Biochemist: What surface does this minibinder cover on its target, the FeS cluster biogenesis domain-containing protein from unclassified Elusimicrobiota?

The target is: MRTFVTPGYLKALSEHSIDSPALYAPGSKALNILSKGGDPSWVVGDPTVQVESGIQEDDGRTLKVPSSFSFYAVRDDHEADCSCGCGGGSVVTFMLPEEY

The 73-residue starting binder is: RVRKFKLPSLGLTVFITDDDPDNPDVDRQLFVFVKNPTKENFESAERKAEEIKKWFEKVEGKKARLFVFFVLQ

Here is the predicted structure of the unmutated complex.
């Protein structure tokens, strides 16, 4: 499973992680969730969420997790012949909400 | 604190977490960011990231979990 990040996500991560490695934990949690396949297929990092295990939305596709900054992590399945050159399989993209 | 290393000739930036508020010596997370991904270099970048992980584990005597992030542009 390949993981992509936007330049905006990378900048936000750098700005918020300067003093705390714990700021990388929401990204690793998102990848752990998304690597299992099926639902949820969308993880939302949310600074207002205080629940350690996260809050799953009613549609079952989205899980909100605590984070120091807002982000989306979205899993998409790609075909073997997709134009991105990934060779098929699941892809995760980390982005800021304003980049969606 | 987060340690940061750059490998500019390979387009890689490596972050290593060596702090854990609860247990700083149990796990390490290795984040490798690939700044200029192409269709031709996905696999070679992944192989290089695995080499960096193995080198880190050998030198530091600690286990690392590897994450490879391809930067969109």
């Amino acid at each position: 499973m390949r993981t992509f990040v936007t330049p905006g996500y990378l900048k936000a991560l750098s700005e918020h992680s300067i003093d705390s490695p714990a700021l990388y934990a929401p990204g690793s949690k998102a990848l752990n969730i998304l690597s299992k396949g099926g639902d949820p297929s969308w993880v939302v990092g949310d600074p207002t969420v205080q629940v350690e295990s996260g809050i799953q939305e009613d549609d079952g596709r989205t899980l909100k997790v605590p984070s120091s900054f807002s982000f989306y992590a979205v899993r998409d399945d790609h075909e073997a012949d997709c134009s991105c050159g990934c060779g098929g399989g699941s892809v995760v993209t980390f982005m800021l909400p304003e980049e969606y | 604190r987060v340690r940061k290393f750059k490998l500019p000739s390979l387009g890689l930036t490596v972050f290593i977490t060596d702090d854990d508020p609860d247990n700083p010596d149990v796990d390490r997370q290795l984040f490798v960011f690939v700044k200029n991904p192409t269709k031709e270099n996905f696999e070679s970048a992944e192989r290089k990231a695995e080499e960096i992980k193995k080198w880190f584990e050998k030198v530091e005597g600690k286990k690392a979990r590897l994450f490879v992030f391809f930067v969109l542009q």

Structural biologist: It covers a strand near the target's N-terminus and the neighbouring helices and loops. All structures and binding effects here come from computation, not measurement.

Biochemist: What does F42L+F69M do to the binder in the first round?

Structural biologist: Predicted affinity is higher, making this the running best. In the binder's helix, F42 touches target R2, F4 and G85, whereas leucine keeps only R2. On its fourth strand, M69 retains target T3, V5 and L31 and adds F94. Flexible methionine may fit better, but this round cannot separate the mutations.

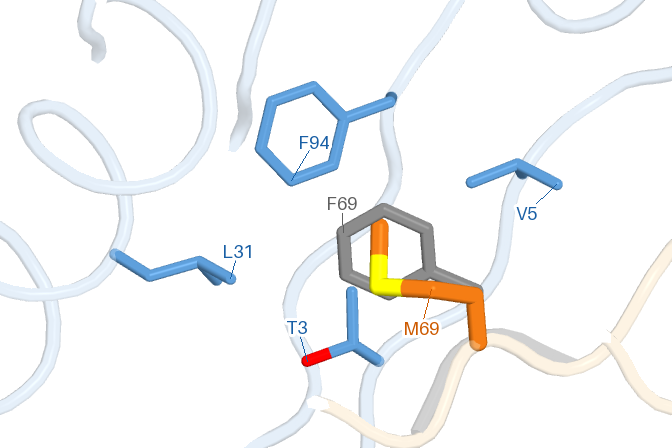
Binder F69M is shown with the old side chain gray, the new one orange, and target T3, V5, L31 and F94 blue. Only one of the repeated predictions is pictured each time, with dashes for its possible hydrogen bonds; the text counts only contacts that most of the models share.

Biochemist: Building on that, what about F33N+V68R?

Structural biologist: Predicted affinity is far lower. Binder F33, on the third strand, normally rests against target V5, L10 and L13, while V68 grazes target T3. The variant cannot be placed reliably, though asparagine seems poorly suited to that hydrophobic patch.

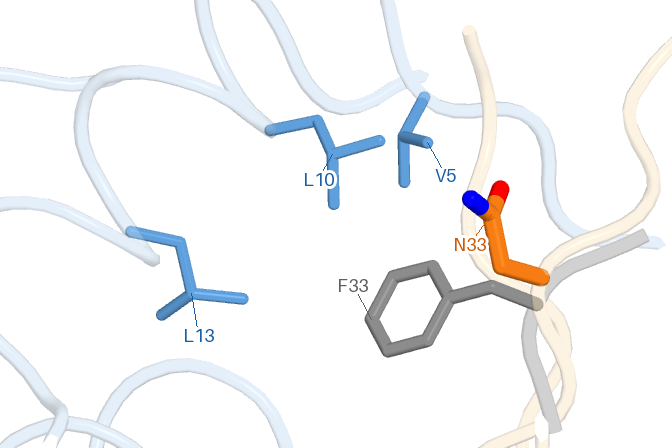
Binder F33N is overlaid on the earlier pose, beside target V5, L10 and L13.

Biochemist: And D25N?

Structural biologist: Predicted affinity is essentially unchanged. Neither residue at this loop position makes a lasting target contact, although binder V2 gains target I18. Ties, like losses, are not carried forward.

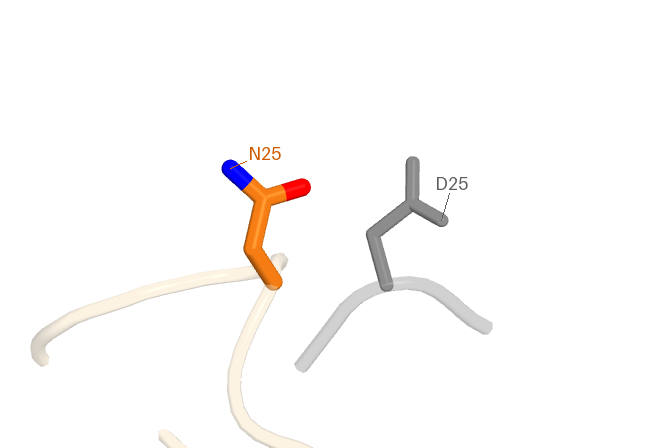
Binder D25N is shown with the old binder overlaid on the new pose.

Biochemist: What about D19N?

Structural biologist: It leaves predicted affinity about level. This loop residue also lacks a steady target partner, with or without its charge.

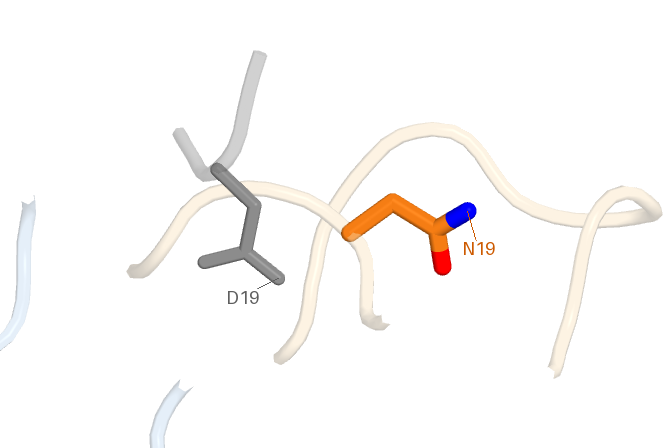
Binder D19N appears with the old binder superimposed on the new pose.

Biochemist: How does F15Y+E46R fare?

Structural biologist: Predicted affinity is lower. On the second strand, position 15 trades a glancing contact with target Y24 for packing against I18. In the helix, E46 loses its salt bridge to target R2, and the arginine only brushes target M1 and R2. Binder F70 loses R2 too. Charge repulsion is plausible, but the tyrosine could contribute.

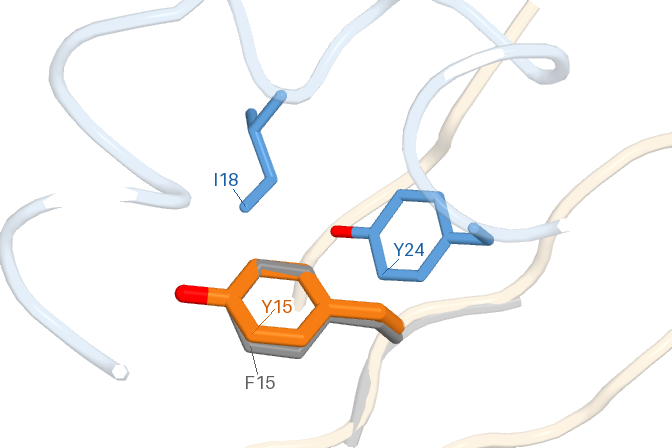
Binder F15Y is shown with target I18 and Y24.

Biochemist: What happens with T17I?

Structural biologist: There is no clear change in predicted affinity. On the second strand, threonine skims target Y24, while isoleucine lies against both P21 and Y24. More contact does not automatically help.

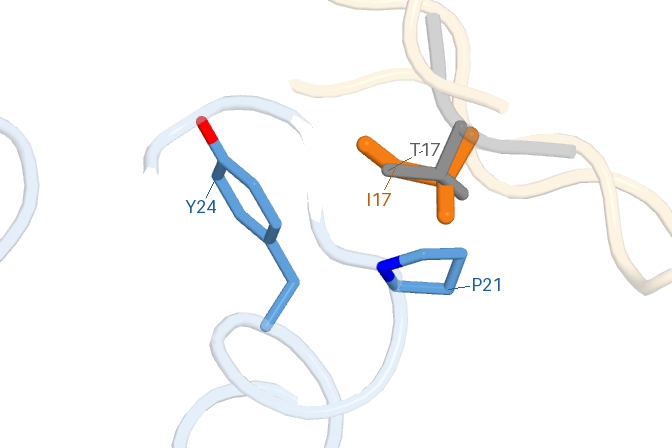
Binder T17I appears beside target P21 and Y24.

Biochemist: And V2A+F70G?

Structural biologist: The pair gives lower predicted affinity. Binder loop residue 2 leaves target Y24 and just reaches S17. On the fourth strand, G70 keeps the backbone hydrogen bonds to target T3 and V5 but loses the ring's packing against R2 and F4. Binder P37 and L42 pick up F4, apparently without compensating. Glycine may also loosen the strand, though either mutation could be responsible.

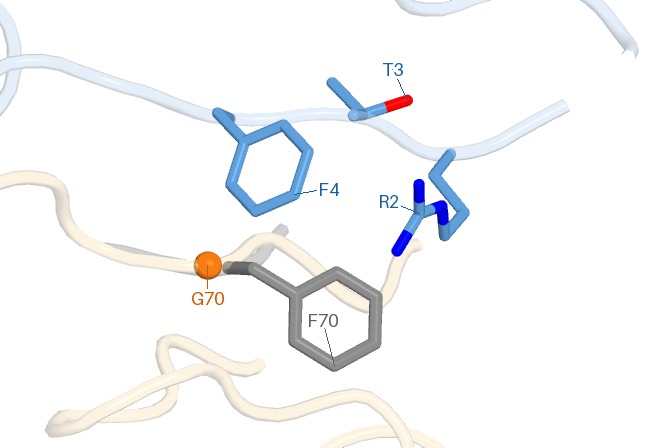
Binder F70G is shown with target R2, T3 and F4.

Biochemist: What does K39E+L42M do?

Structural biologist: Predicted affinity stays about the same. Binder loop residue 39 swaps a faint contact with target C84 for one with S83. M42 keeps target R2 and adds F4, with no net benefit from the pair.

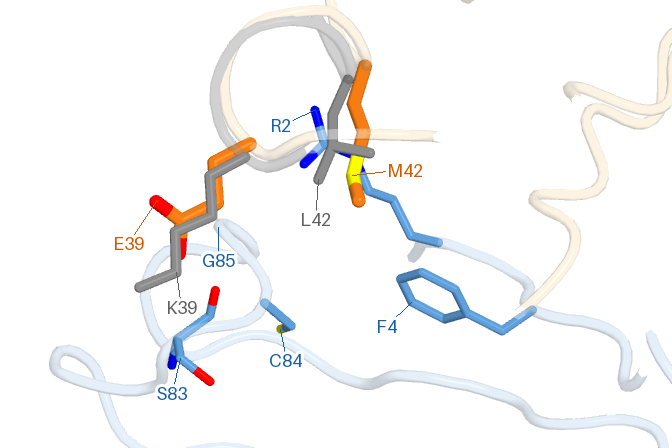
Binder K39E+L42M appears with target R2, F4, S83, C84 and G85.

Biochemist: How about E46S?

Structural biologist: Predicted affinity is much lower. Short, neutral serine hardly reaches target R2 and cannot replace glutamate's salt bridge. As a single mutation, it strongly suggests that this charge pair matters.

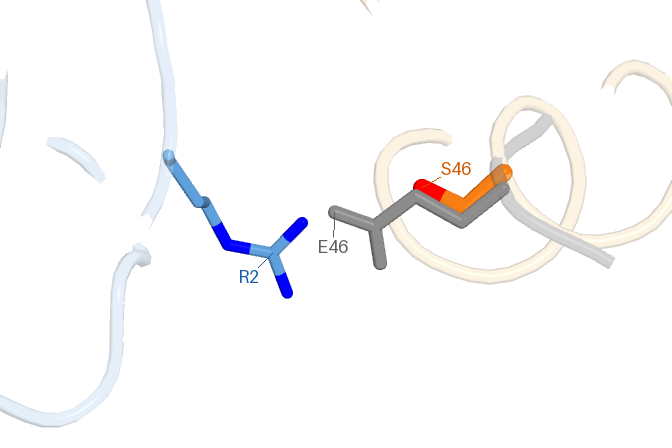
Binder E46S is shown beside target R2.

Biochemist: And F15V?

Structural biologist: Predicted affinity is higher, and this becomes the running best. Phenylalanine only grazes target Y24, whereas valine nestles against it, and binder D18 gains target P21. A compact, strand-favoring side chain may let the surfaces settle together.

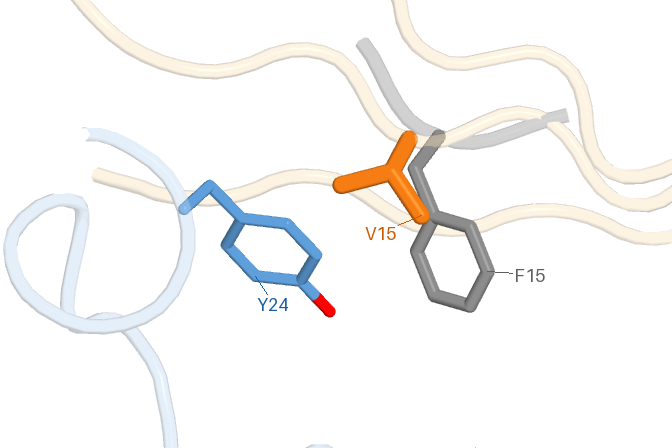
Binder F15V is shown beside target Y24.

Biochemist: With V15 in place, what does L72M do?

Structural biologist: It makes little difference to predicted affinity. Both loop residues touch target F4, V5 and T6 and form a backbone hydrogen bond with V5, so either hydrophobic side chain seems adequate.

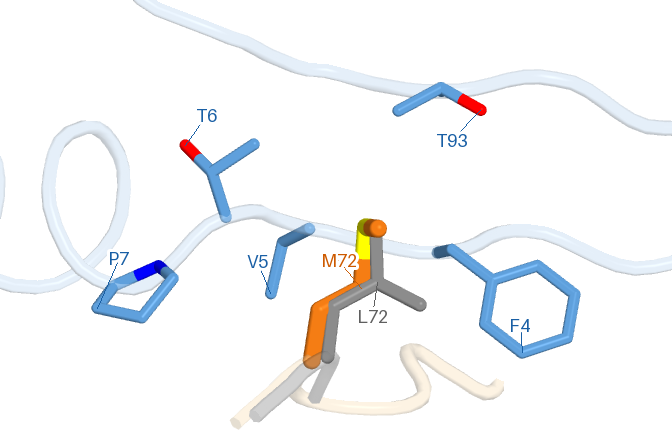
Binder L72M appears with target F4, V5, T6, P7 and T93.

Biochemist: What comes of D18Q+F31R?

Structural biologist: Far lower predicted affinity. On the second strand, residue 18 loses target P21. On the third, F31 lies against target Y24 and S28, but arginine instead contacts C84 and hydrogen-bonds to its backbone. The binder shifts, its F33 losing target Y24 and its F67 losing S28. A charge may suit the aromatic site poorly, although D18Q could share the blame.

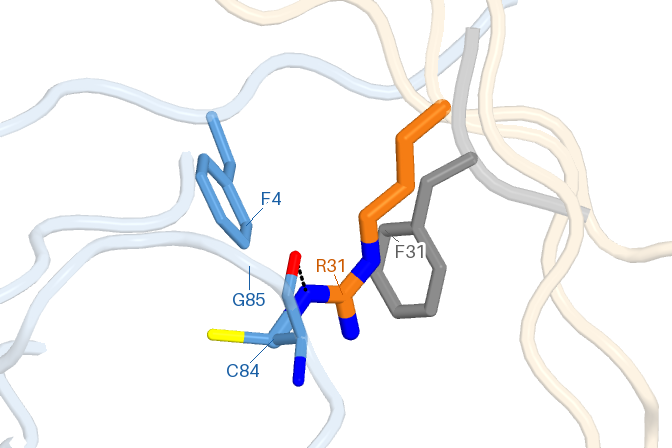
Binder F31R is shown with target F4, C84 and G85, the old binder overlaid on the new pose.

Biochemist: And the round with F31L+F33N?

Structural biologist: Predicted affinity is again much lower. F31 covers target Y24 and S28, and F33 covers L10, L13 and Y24, but neither replacement holds a steady contact. The binder moves, and its V2, V15 and D18 lose contacts too. Together, the rings probably help seat it against the target helices.

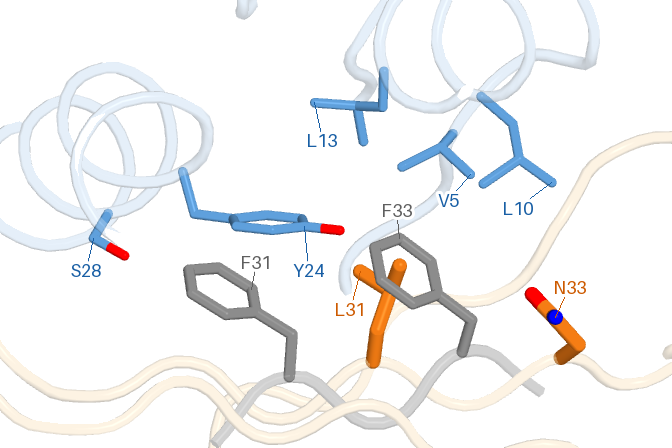
Binder F31L+F33N appears with target V5, L10, L13, Y24 and S28.

Biochemist: What about the reversion M69F?

Structural biologist: Predicted affinity is much the same, so M69 stays. Phenylalanine keeps target T3, V5 and L31 but loses F94, while binder T17 replaces D18 against target P21. The F94 contact looks dispensable. That hints that F42L drove the first round's gain, although the background now includes V15.

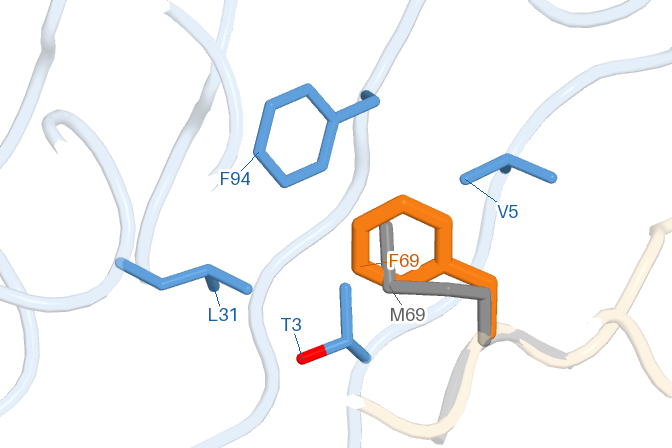
Binder M69F is shown with target T3, V5, L31 and F94.

Biochemist: How does F33A+K39R turn out?

Structural biologist: Its predicted affinity is far lower. Where F33 spans target L10, L13 and Y24, alanine scarcely reaches L10. Residue 39 loses only faint contacts with target C84 and G85. Other contacts rearrange, including binder F31 leaving target S28. The missing ring is the likelier cause, though it is not isolated.

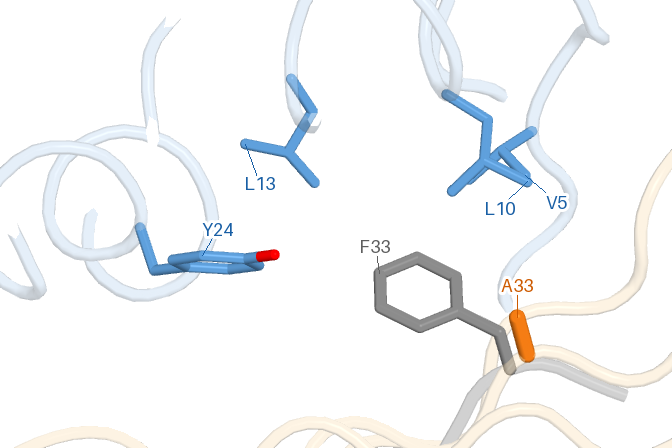
Binder F33A appears with target V5, L10, L13 and Y24.

Biochemist: And E46L?

Structural biologist: Predicted affinity ends up much lower. No reliable arrangement emerges, so the new contacts are unknown. Leucine cannot form the salt bridge to target R2, which fits the serine result.

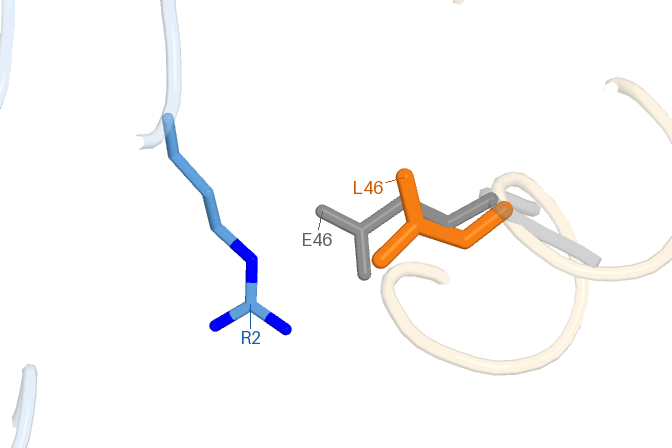
Binder E46L is overlaid on the earlier pose, beside target R2.

Biochemist: What does L12M do?

Structural biologist: Predicted affinity holds roughly steady. Neither side chain at this second-strand position consistently touches the target.

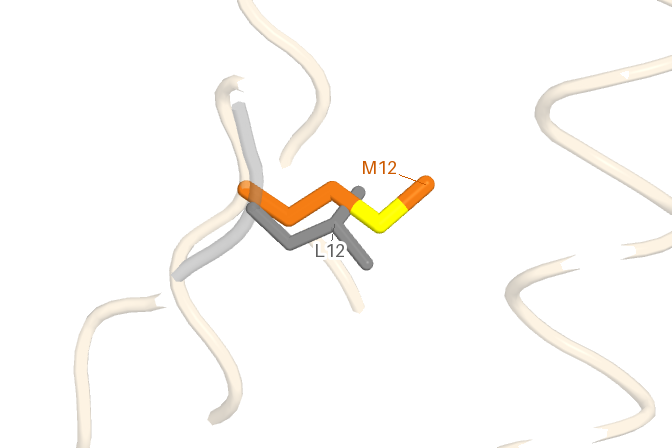
Binder L12M is shown in close-up.

Biochemist: How about L42E+F70L?

Structural biologist: Predicted affinity is lower. Residue 42 goes from packing against target R2 to forming a salt bridge with it, while binder E46 loses its own. L70 keeps target F4 and the backbone bonds to T3 and V5 but loses R2. The relocated bridge may be a poor substitute, the ring may be missed, or both.

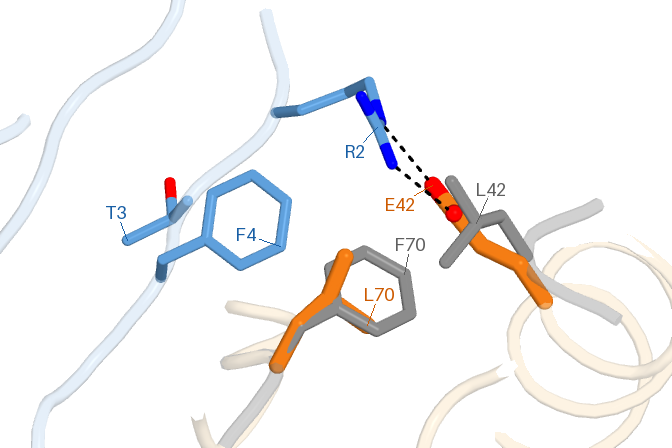
Binder L42E+F70L appears with target R2, T3 and F4.

Biochemist: Which design is best overall?

Structural biologist: The one carrying F15V+F42L+F69M, whose predicted affinity is far higher than the starting binder's and whose interface is confidently modelled.

Its sequence is: RVRKFKLPSLGLTVVITDDDPDNPDVDRQLFVFVKNPTKENLESAERKAEEIKKWFEKVEGKKARLFVMFVLQ

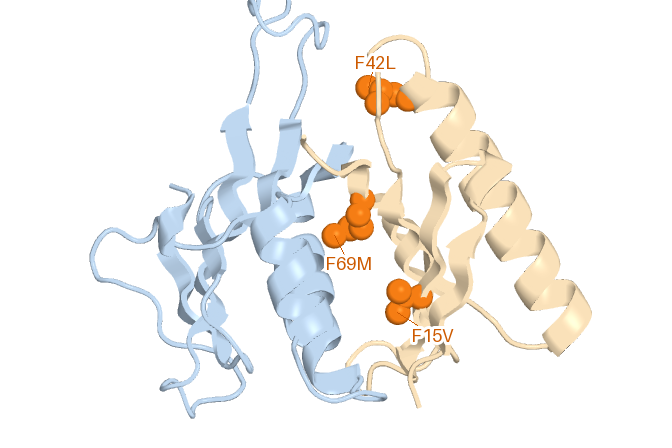
The whole final complex shows the target pale blue, the binder pale orange, and the F15V+F42L+F69M side chains as orange spheres.

Biochemist: So what does this target want from a binder?

Structural biologist: The predictions favor backbone pairing with target T3 and V5, supplied by binder positions 70 and 72 and surrounded by hydrophobic side chains. Phenylalanine seems preferable at 70, while 69 accepts methionine or phenylalanine and 72 accepts leucine or methionine.

They also favor glutamate at binder position 46 facing target R2, with leucine or perhaps methionine nearby at 42. Against target L10, L13, Y24 and S28, they favor binder F31 and F33, although that evidence comes from paired mutations. At binder position 15, compact valine suits target Y24 better than phenylalanine.

They argue against removing or reversing the charge at 46, placing small or polar residues at 33, and giving up the rings at 31 or 70. Conservative changes at binder positions 12, 17, 19 and 25 offer no predicted gain.